# Mutating a minibinder against a DUF7344 domain

The binder covered a patch of β-strands, along with an adjoining loop and the flanking helices, on a DUF7344 domain-containing protein from Natrialbaceae. It was a helical minibinder of 69 residues. All structures and changes in binding described here were predicted by a computational model, and none was observed in an experiment.

Target sequence: MADRNSGDAKKQFPPIDRKSSPSAGHEPWIDELLRLLSHHRRRDILYYLSEHELASIETLATEITAQELDCSSSDVTPEDRESILIDLYHNHLPKLTNSGLIEYDRRSGAIKWSLASDDVHSLLDRCHEIERADLGSGE

Starting binder: MSLIEKIEKKGSPLEILAELFEQYKNGADPFELYDAKIKIKYSQFSKEEERLLVKIIFKVRKKAEELEQ

This is the structural model for those sequences.
Amino acid sequence: MADRNSGDAKKQFPPIDRKSSPSAGHEPWIDELLRLLSHHRRRDILYYLSEHELASIETLATEITAQELDCSSSDVTPEDRESILIDLYHNHLPKLTNSGLIEYDRRSGAIKWSLASDDVHSLLDRCHEIERADLGSGE
Amino acid sequence: MSLIEKIEKKGSPLEILAELFEQYKNGADPFELYDAKIKIKYSQFSKEEERLLVKIIFKVRKKAEELEQ
């Protein structure tokens, strides 16, 4: 059982290893990150969390459903969002959790933005700009 | 009456949030608070209220992890 992380207030931890250590061992982080970003629902999750930090799985499913149906979140019914809720629960949230981008409490449905890397934020912002331009032109 | 039943008897989302925060501050068992949250449905909460509820869950989890030490 490595470090529980609880009470790890010991030495200050500048993450100096990042510079001295080579990139990730087997799979480069950029490859994993791009694979995670390749699905539009995972991007929508990350857009929401990068702005709001905290969410429930129900709210994420509602917001994604509203975007895919091009309607207001208040117009989304539980029936409308059911398939997306299932997809998030079984597929997307576990993948994002395993990558370290979010924390996901499966029992309560609570979700929290976890990774605060400036590089990830910048990439997400650029992806978001591209998608917003596409949606505006597609209207 | 269990802690879950006590919290669920509150009538509004704001009252539920206030009770959860009060119980947390008063040292209620974090595992009981966590179980109480699982019974509460998010659909009754505004997005901002939901964010507060989610915040409580992560605080309770962190406290429970510290006690596990």
């Amino acid at each position: 059982m490595a470090d529980r992380n609880s009470g790890d207030a010991k030495k200050q931890f500048p993450p100096i290893d990042r510079k001295s250590s080579p990139s990730a061992g087997h799979e480069p982080w950029i490859d994993e990150l791009l694979r995670l970003l390749s699905h539009h629902r995972r991007r929508d999750i990350l857009y929401y969390l990068s702005e709001h930090e905290l969410a429930s799985i129900e709210t994420l499913a509602t917001e994604i459903t509203a975007q895919e149906l091009d309607c207001s979140s208040s117009d989304v019914t539980p029936e409308d969002r059911e398939s997306i809720l299932i997809d998030l629960y079984h597929n997307h949230l576990p993948k994002l959790t395993n990558s370290g981008l979010i924390e996901y409490d499966r029992r309560s449905g609570a979700i929290k933005w976890s990774l605060a890397s400036d590089d990830v934020h910048s990439l997400l912002d650029r992806c978001h700009e591209i998608e917003r331009a596409d949606l505006g032109s597609g209207e | 009456m269990s802690l879950i039943e006590k919290i669920e008897k509150k009538g509004s989302p704001l009252e539920i949030l206030a009770e959860l925060f009060e119980q947390y501050k008063n040292g209620a068992d974090p595992f009981e608070l966590y179980d109480a949250k699982i019974k509460i449905k998010y659909s009754q909460f505004s997005k901002e209220e939901e964010r507060l509820l989610v915040k409580i869950i992560f605080k309770v989890r962190k406290k429970a992890e510290e006690l596990e030490q």

At the outset, the binder's fourth helix lay across the target's strands, while its third helix met the loop carrying target R107 and S108. Each candidate was compared with the baseline, the best design up to that point.

## K62R

The first candidate, K62R, was expected to enhance affinity and became the baseline. Lysine at this position in the binder's fourth helix had made no lasting contact, whereas arginine formed a salt bridge with target E103. Its longer reach and broad guanidinium group probably made the carboxylate easier to engage. It also came close to the positive charge of target K112, a cost that the new pairing apparently outweighed.

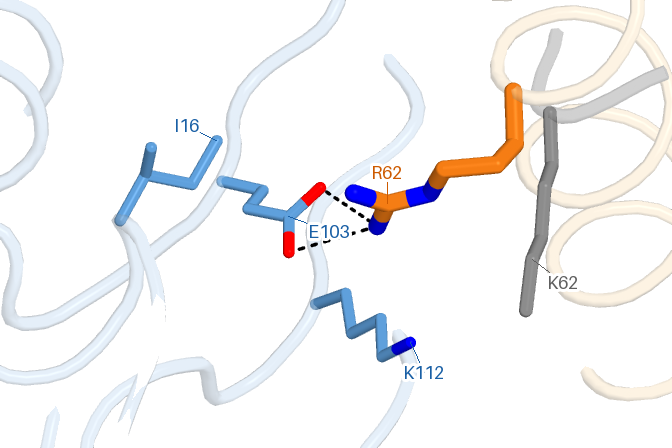
K62R is shown with target I16, E103 and K112, with the old side chain gray, the new one orange and target residues blue, as in all the close-ups. Only one of the repeated predictions is pictured each time, with dashes for its possible hydrogen bonds; a bond that most other predictions lack is treated as absent in the text.

## Y42F

Y42F was expected to reduce affinity, so tyrosine stayed. From the loop between the binder's third and fourth helices, Y42 had rested against target S56, E58, S108 and G109 and hydrogen-bonded to the S108 backbone. Phenylalanine, which lacks the hydroxyl, kept only the contact with S56. In this background, the ring seemed to sit less snugly without its polar tether.

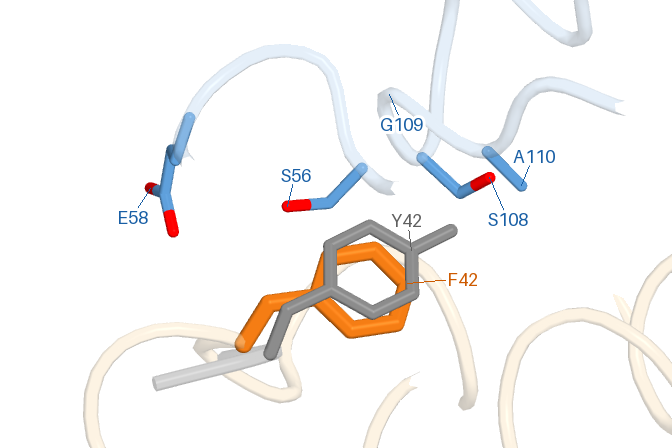
Y42F is shown with target S56, E58, S108, G109 and A110, with the old binder laid onto the new pose.

## I4K, K39D, S46N and R51Q

Together, I4K, K39D, S46N and R51Q were expected to enhance affinity, and all four entered the baseline. Binder position 4, in the first helix, and loop positions 39 and 46 had no persistent target contact before or after. In the fourth helix, R51 had leaned on target H52 and L54. Glutamine gave up H52, stayed against L54 and added a hydrogen bond to its backbone. An amide suits exposed strand backbone, but the gain could not be assigned to any one of these mutations.

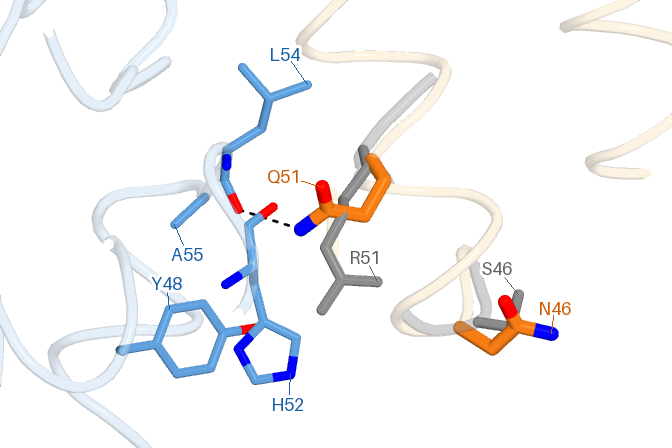
R51Q and S46N are shown with target Y48, H52, L54 and A55.

## I38A

With I38A, affinity was expected to stay about the same, and the mutation was not kept. Isoleucine in the binder's third helix had covered target R107 and S108, while alanine reached only R107. Binder R61 also lost a hydrogen bond to the backbone of target P14. The tolerance of so small a side chain suggested that bulk at position 38 contributed little.

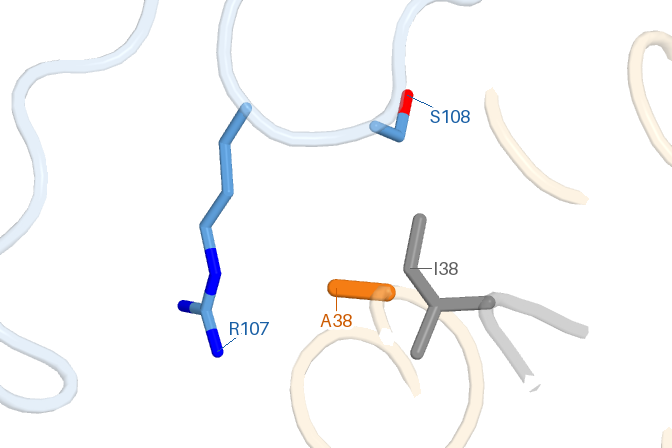
I38A is shown with target R107 and S108.

## K47N

K47N was expected to reduce affinity sharply and was discarded. Near the start of the binder's fourth helix, lysine had formed a salt bridge with target E63. Asparagine hydrogen-bonded to target Y48 instead, and elsewhere binder F31 lost contact with target F13. Asparagine is a poor helix former, so a change in how the helix sat might have contributed, though the contacts alone did not establish the cause.

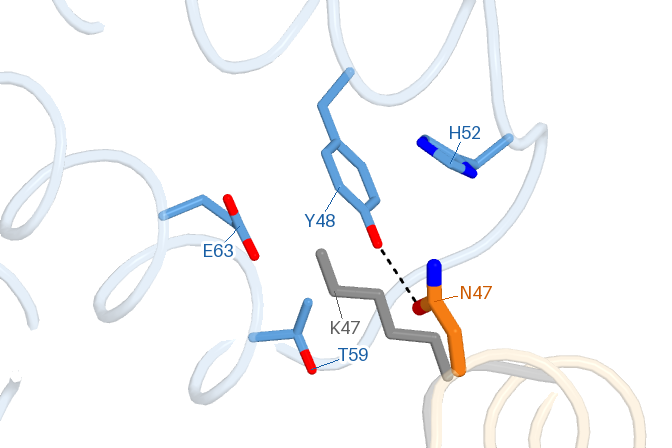
K47N is shown with target Y48, H52, T59 and E63.

## R61E

A large reduction in affinity was expected from R61E, which left the baseline as it was. Arginine in the binder's fourth helix had lain against target F13, I16 and D105, hydrogen-bonded to the P14 backbone and formed a salt bridge with D105. Glutamate kept only the contact with D105, now setting one negative charge beside another, and binder I38 came away from target S108. Loss of the arginine's network, compounded by repulsion, was the likely explanation.

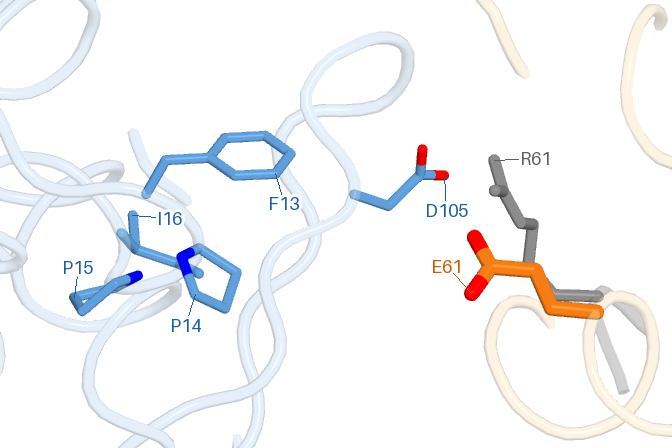
R61E is shown with target F13, P14, P15, I16 and D105.

## K47L

K47L was expected to leave affinity essentially unchanged, and lysine was retained. Leucine gave up the salt bridge to target E63 and merely grazed target Y48 and T59. That bridge therefore looked dispensable, and its loss could hardly account for the asparagine result. Lysine and leucine both favor helices and have more aliphatic surface than asparagine, which might have mattered more here than charge.

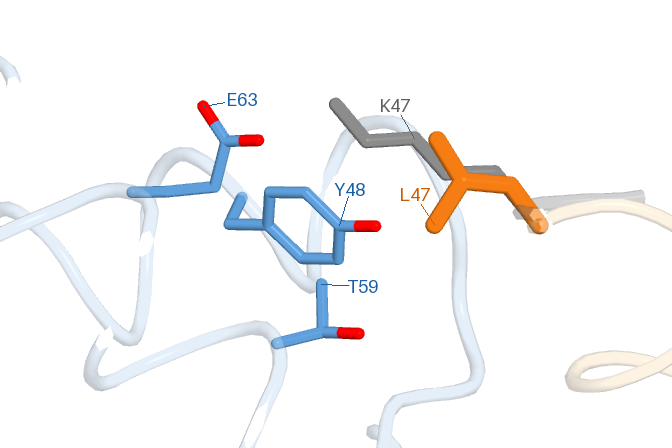
K47L is shown with target Y48, T59 and E63.

## R61L

The R61L candidate was expected to reduce affinity greatly and was set aside. The model could not place this binder reliably, so no new contacts could be read. Leucine offers hydrophobic surface, but it can neither pair with target D105 nor donate a side-chain hydrogen bond to the target P14 backbone. Taken with R61E, this suggested that the site needed the arginine's polar interactions, beyond simply being free of a negative charge.

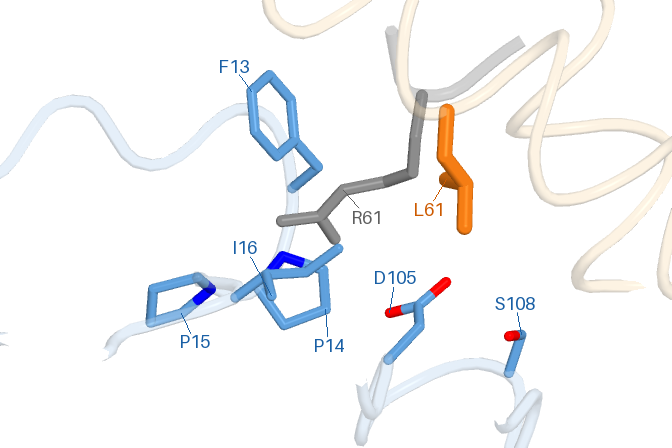
R61L, laid onto the earlier design's pose, is shown with target F13, P14, P15, I16, D105 and S108.

## A64N

For A64N, the expectation was a steep reduction in affinity, so alanine remained. Its methyl group, late in the binder's fourth helix, had sat against target F13. With asparagine, the binding arrangement became too uncertain to interpret. A larger, polar side chain might have crowded the aromatic ring or unsettled the helix.

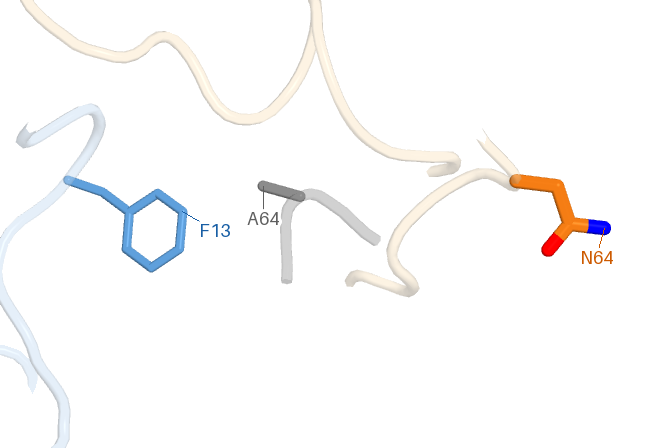
A64N, laid onto the earlier design's pose, is shown with target F13.

## Y42L

Y42L was expected to reduce affinity substantially and was not adopted. Leucine touched target S56, G109 and A110, but lost the tyrosine's contacts with E58 and S108, including the hydrogen bond. Binder S43 picked up target E58, while binder I38 and I57 both left target S108 and binder R61 lost its close fit against target D105. These scattered losses suggested that a flat aromatic ring helped seat the surrounding interface in a way that a branched side chain could not.

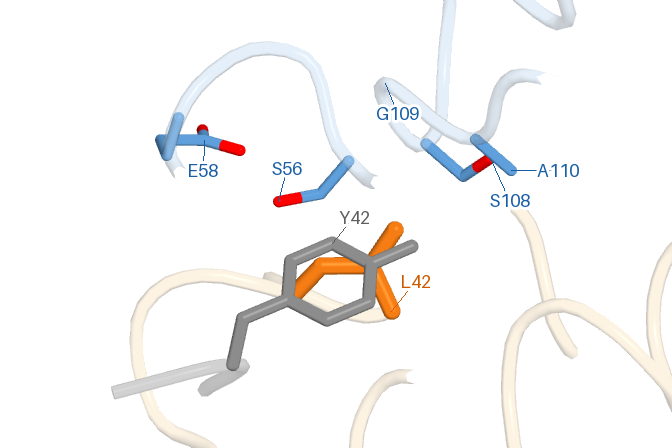
Y42L is shown with target S56, E58, S108, G109 and A110.

## K37M

K37M was expected to enhance affinity greatly, and this candidate became the baseline. Lysine in the binder's third helix had only brushed target S108, and methionine had no consistent target contact, so the contacts did not explain the gain. Methionine might have fitted better among the binder's own helices, or removing a charge near target R107 might have helped, but both ideas were conjecture.

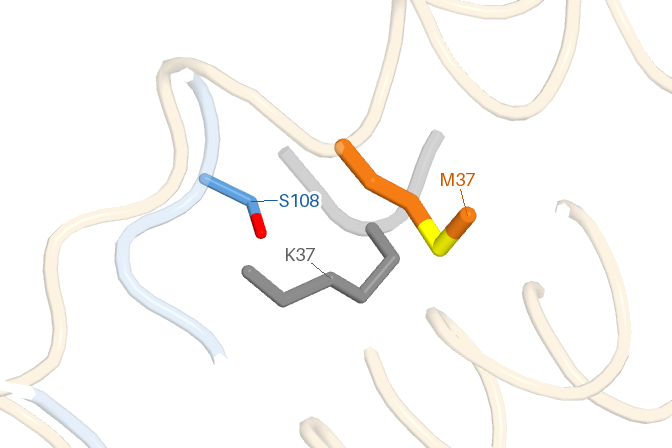
K37M is shown with target S108.

## L14K

Little change in affinity was expected from L14K, and it was not carried forward. Position 14 lay in the binder's second helix, where neither leucine nor lysine engaged the target. The added charge thus had no partner across the interface to attract or repel.

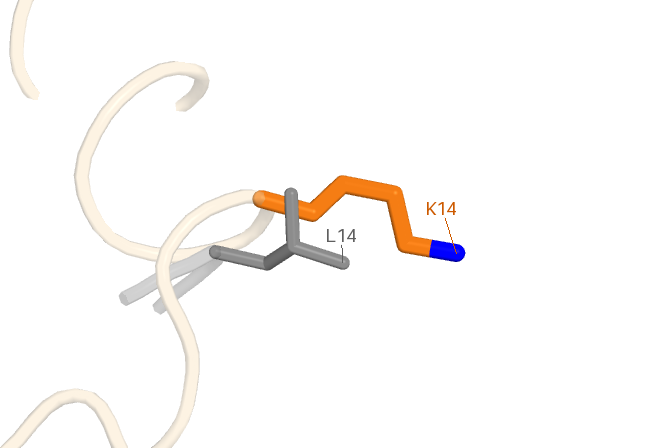
L14K is shown alone, with no target residue close enough to be drawn.

## F58W

F58W was expected to have little effect on affinity, so phenylalanine stayed. From the binder's fourth helix, F58 had lain across target strand residues E103, A110, I111 and K112. Tryptophan kept all of these and extended to target I16, Y104 and D105. There was evidently room for a larger ring, but the wider footprint brought no predicted benefit, perhaps because phenylalanine already covered the useful surface.

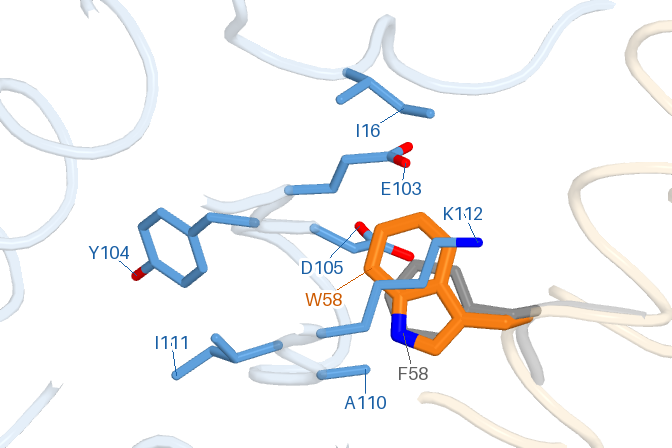
F58W is shown with target I16, E103, Y104, D105, A110, I111 and K112.

## Y42F on the K37M baseline

Made on this baseline, Y42F was expected to leave affinity about level, and tyrosine was kept. Phenylalanine again lacked the hydrogen bond to target S108 and the contacts with target E58 and S108. This time, however, it lay against target G109 and A110 as well as S56, and binder F58 gained a contact with target D105. The hydroxyl's value seemed to depend on the background, although several mutations separated the two baselines and none could be singled out.

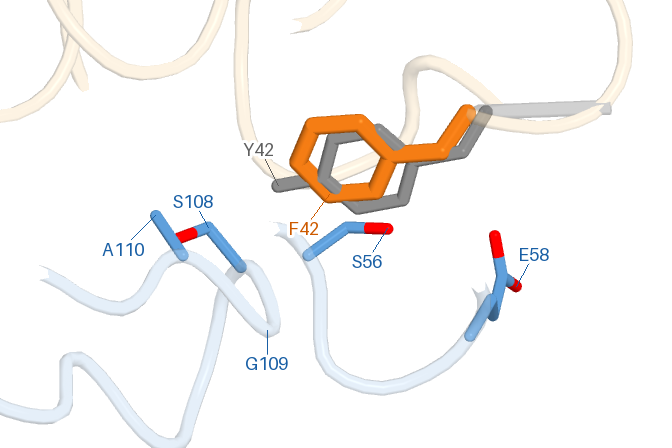
Y42F is shown with target S56, E58, S108, G109 and A110.

## E65D

No appreciable shift in affinity was expected with E65D, and the baseline stood. Near the end of the binder's fourth helix, both acids made only glancing contact with target I16. Binder Y42 lost its contact with target G109, and binder R61 fitted less closely against target D105. Shortening the side chain probably mattered little because it lay at the rim of the interface.

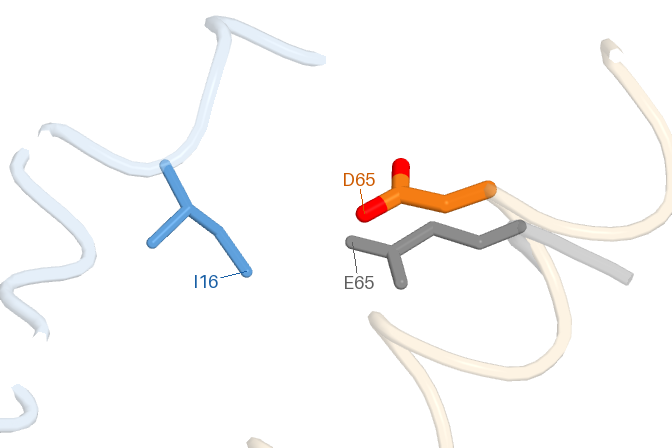
E65D is shown with target I16.

## F58S

F58S was expected to reduce affinity severely and was dropped. The model found no dependable placement for the binder. Serine is too small and polar to replace the ring that had covered target E103, A110, I111 and K112. Alongside the tolerance of tryptophan, this pointed to a need for a broad, largely nonpolar side chain.

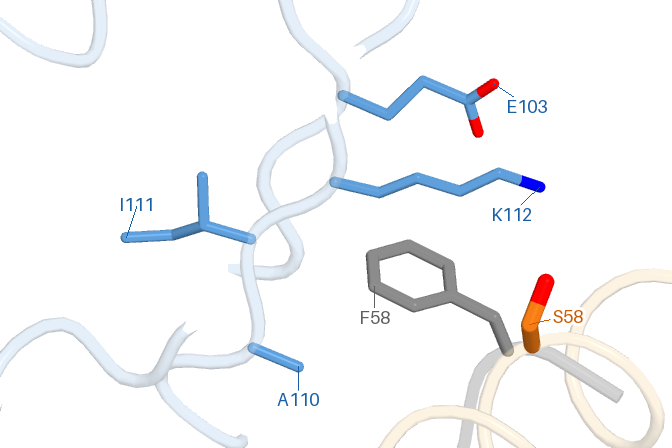
F58S, laid onto the earlier design's pose, is shown with target E103, A110, I111 and K112.

## E50M

E50M was expected to reduce affinity, so glutamate remained. In the binder's fourth helix, E50 had rested against target S56 and hydrogen-bonded to its backbone and side chain, as well as to target T59. Methionine only skimmed S56. Binder Y42 also lost target S56 and E58 and its hydrogen bond to S108, while binder K47 and V54 gained contacts with target Y48 and S56, respectively. Those additions apparently could not replace a carboxylate able to accept several hydrogen bonds at once.

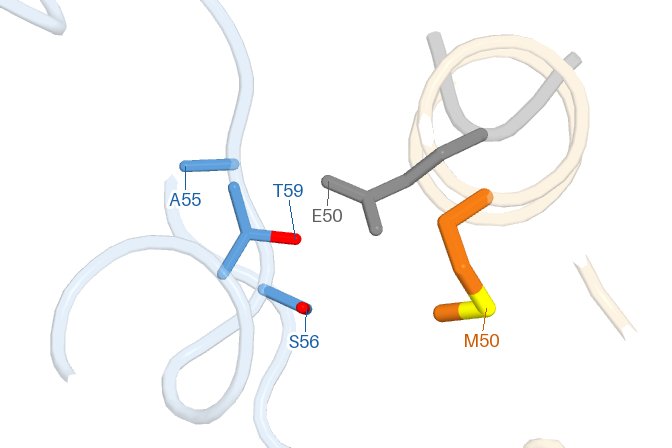
E50M is shown with target A55, S56 and T59.

## The final design

The best design was the K37M candidate, which also carried K62R, I4K, K39D, S46N and R51Q. Its interface was modelled with confidence, and it was expected to have much higher affinity than the starting binder.

Final binder: MSLKEKIEKKGSPLEILAELFEQYKNGADPFELYDAMIDIKYSQFNKEEEQLLVKIIFKVRRKAEELEQ

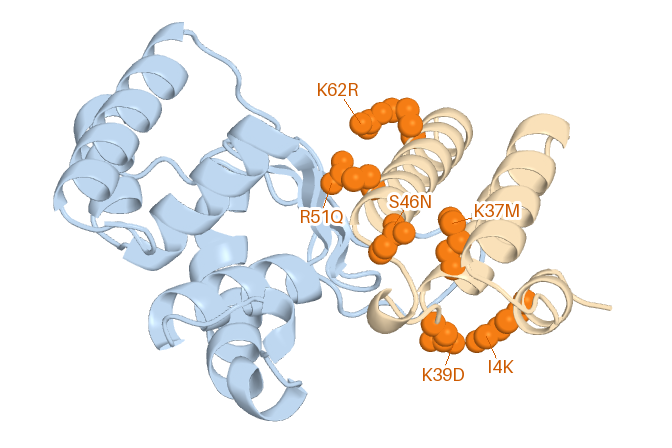
The final complex is shown with the target pale blue, the binder pale orange and the side chains that differ from the start as orange spheres.

## What the target wants from a binder

The predictions favored a helix laid across the target's strands, combining nonpolar cover with well-placed polar groups. On the binder, that meant a large aromatic at 58 over target A110 and I111, arginine at 61 for target D105 and the P14 backbone, and arginine at 62 for target E103. Glutamate at 50 suited target S56 and T59, and alanine at 64 fitted against target F13. Binder position 42 favored an aromatic ring, with tyrosine the more dependable choice.

Methionine at binder position 37 was strongly favored without an evident contact, while Q51 was supported only as part of a group. Binder F31, Y34, V54 and I57 also lined the modelled interface but were never varied. Binder positions 14, 38 and 65 tolerated the mutations tried, and 47 accepted leucine in place of lysine.

The predictions argued against glutamate or leucine at binder position 61, serine at 58, leucine at 42, methionine at 50 and asparagine at 47 or 64.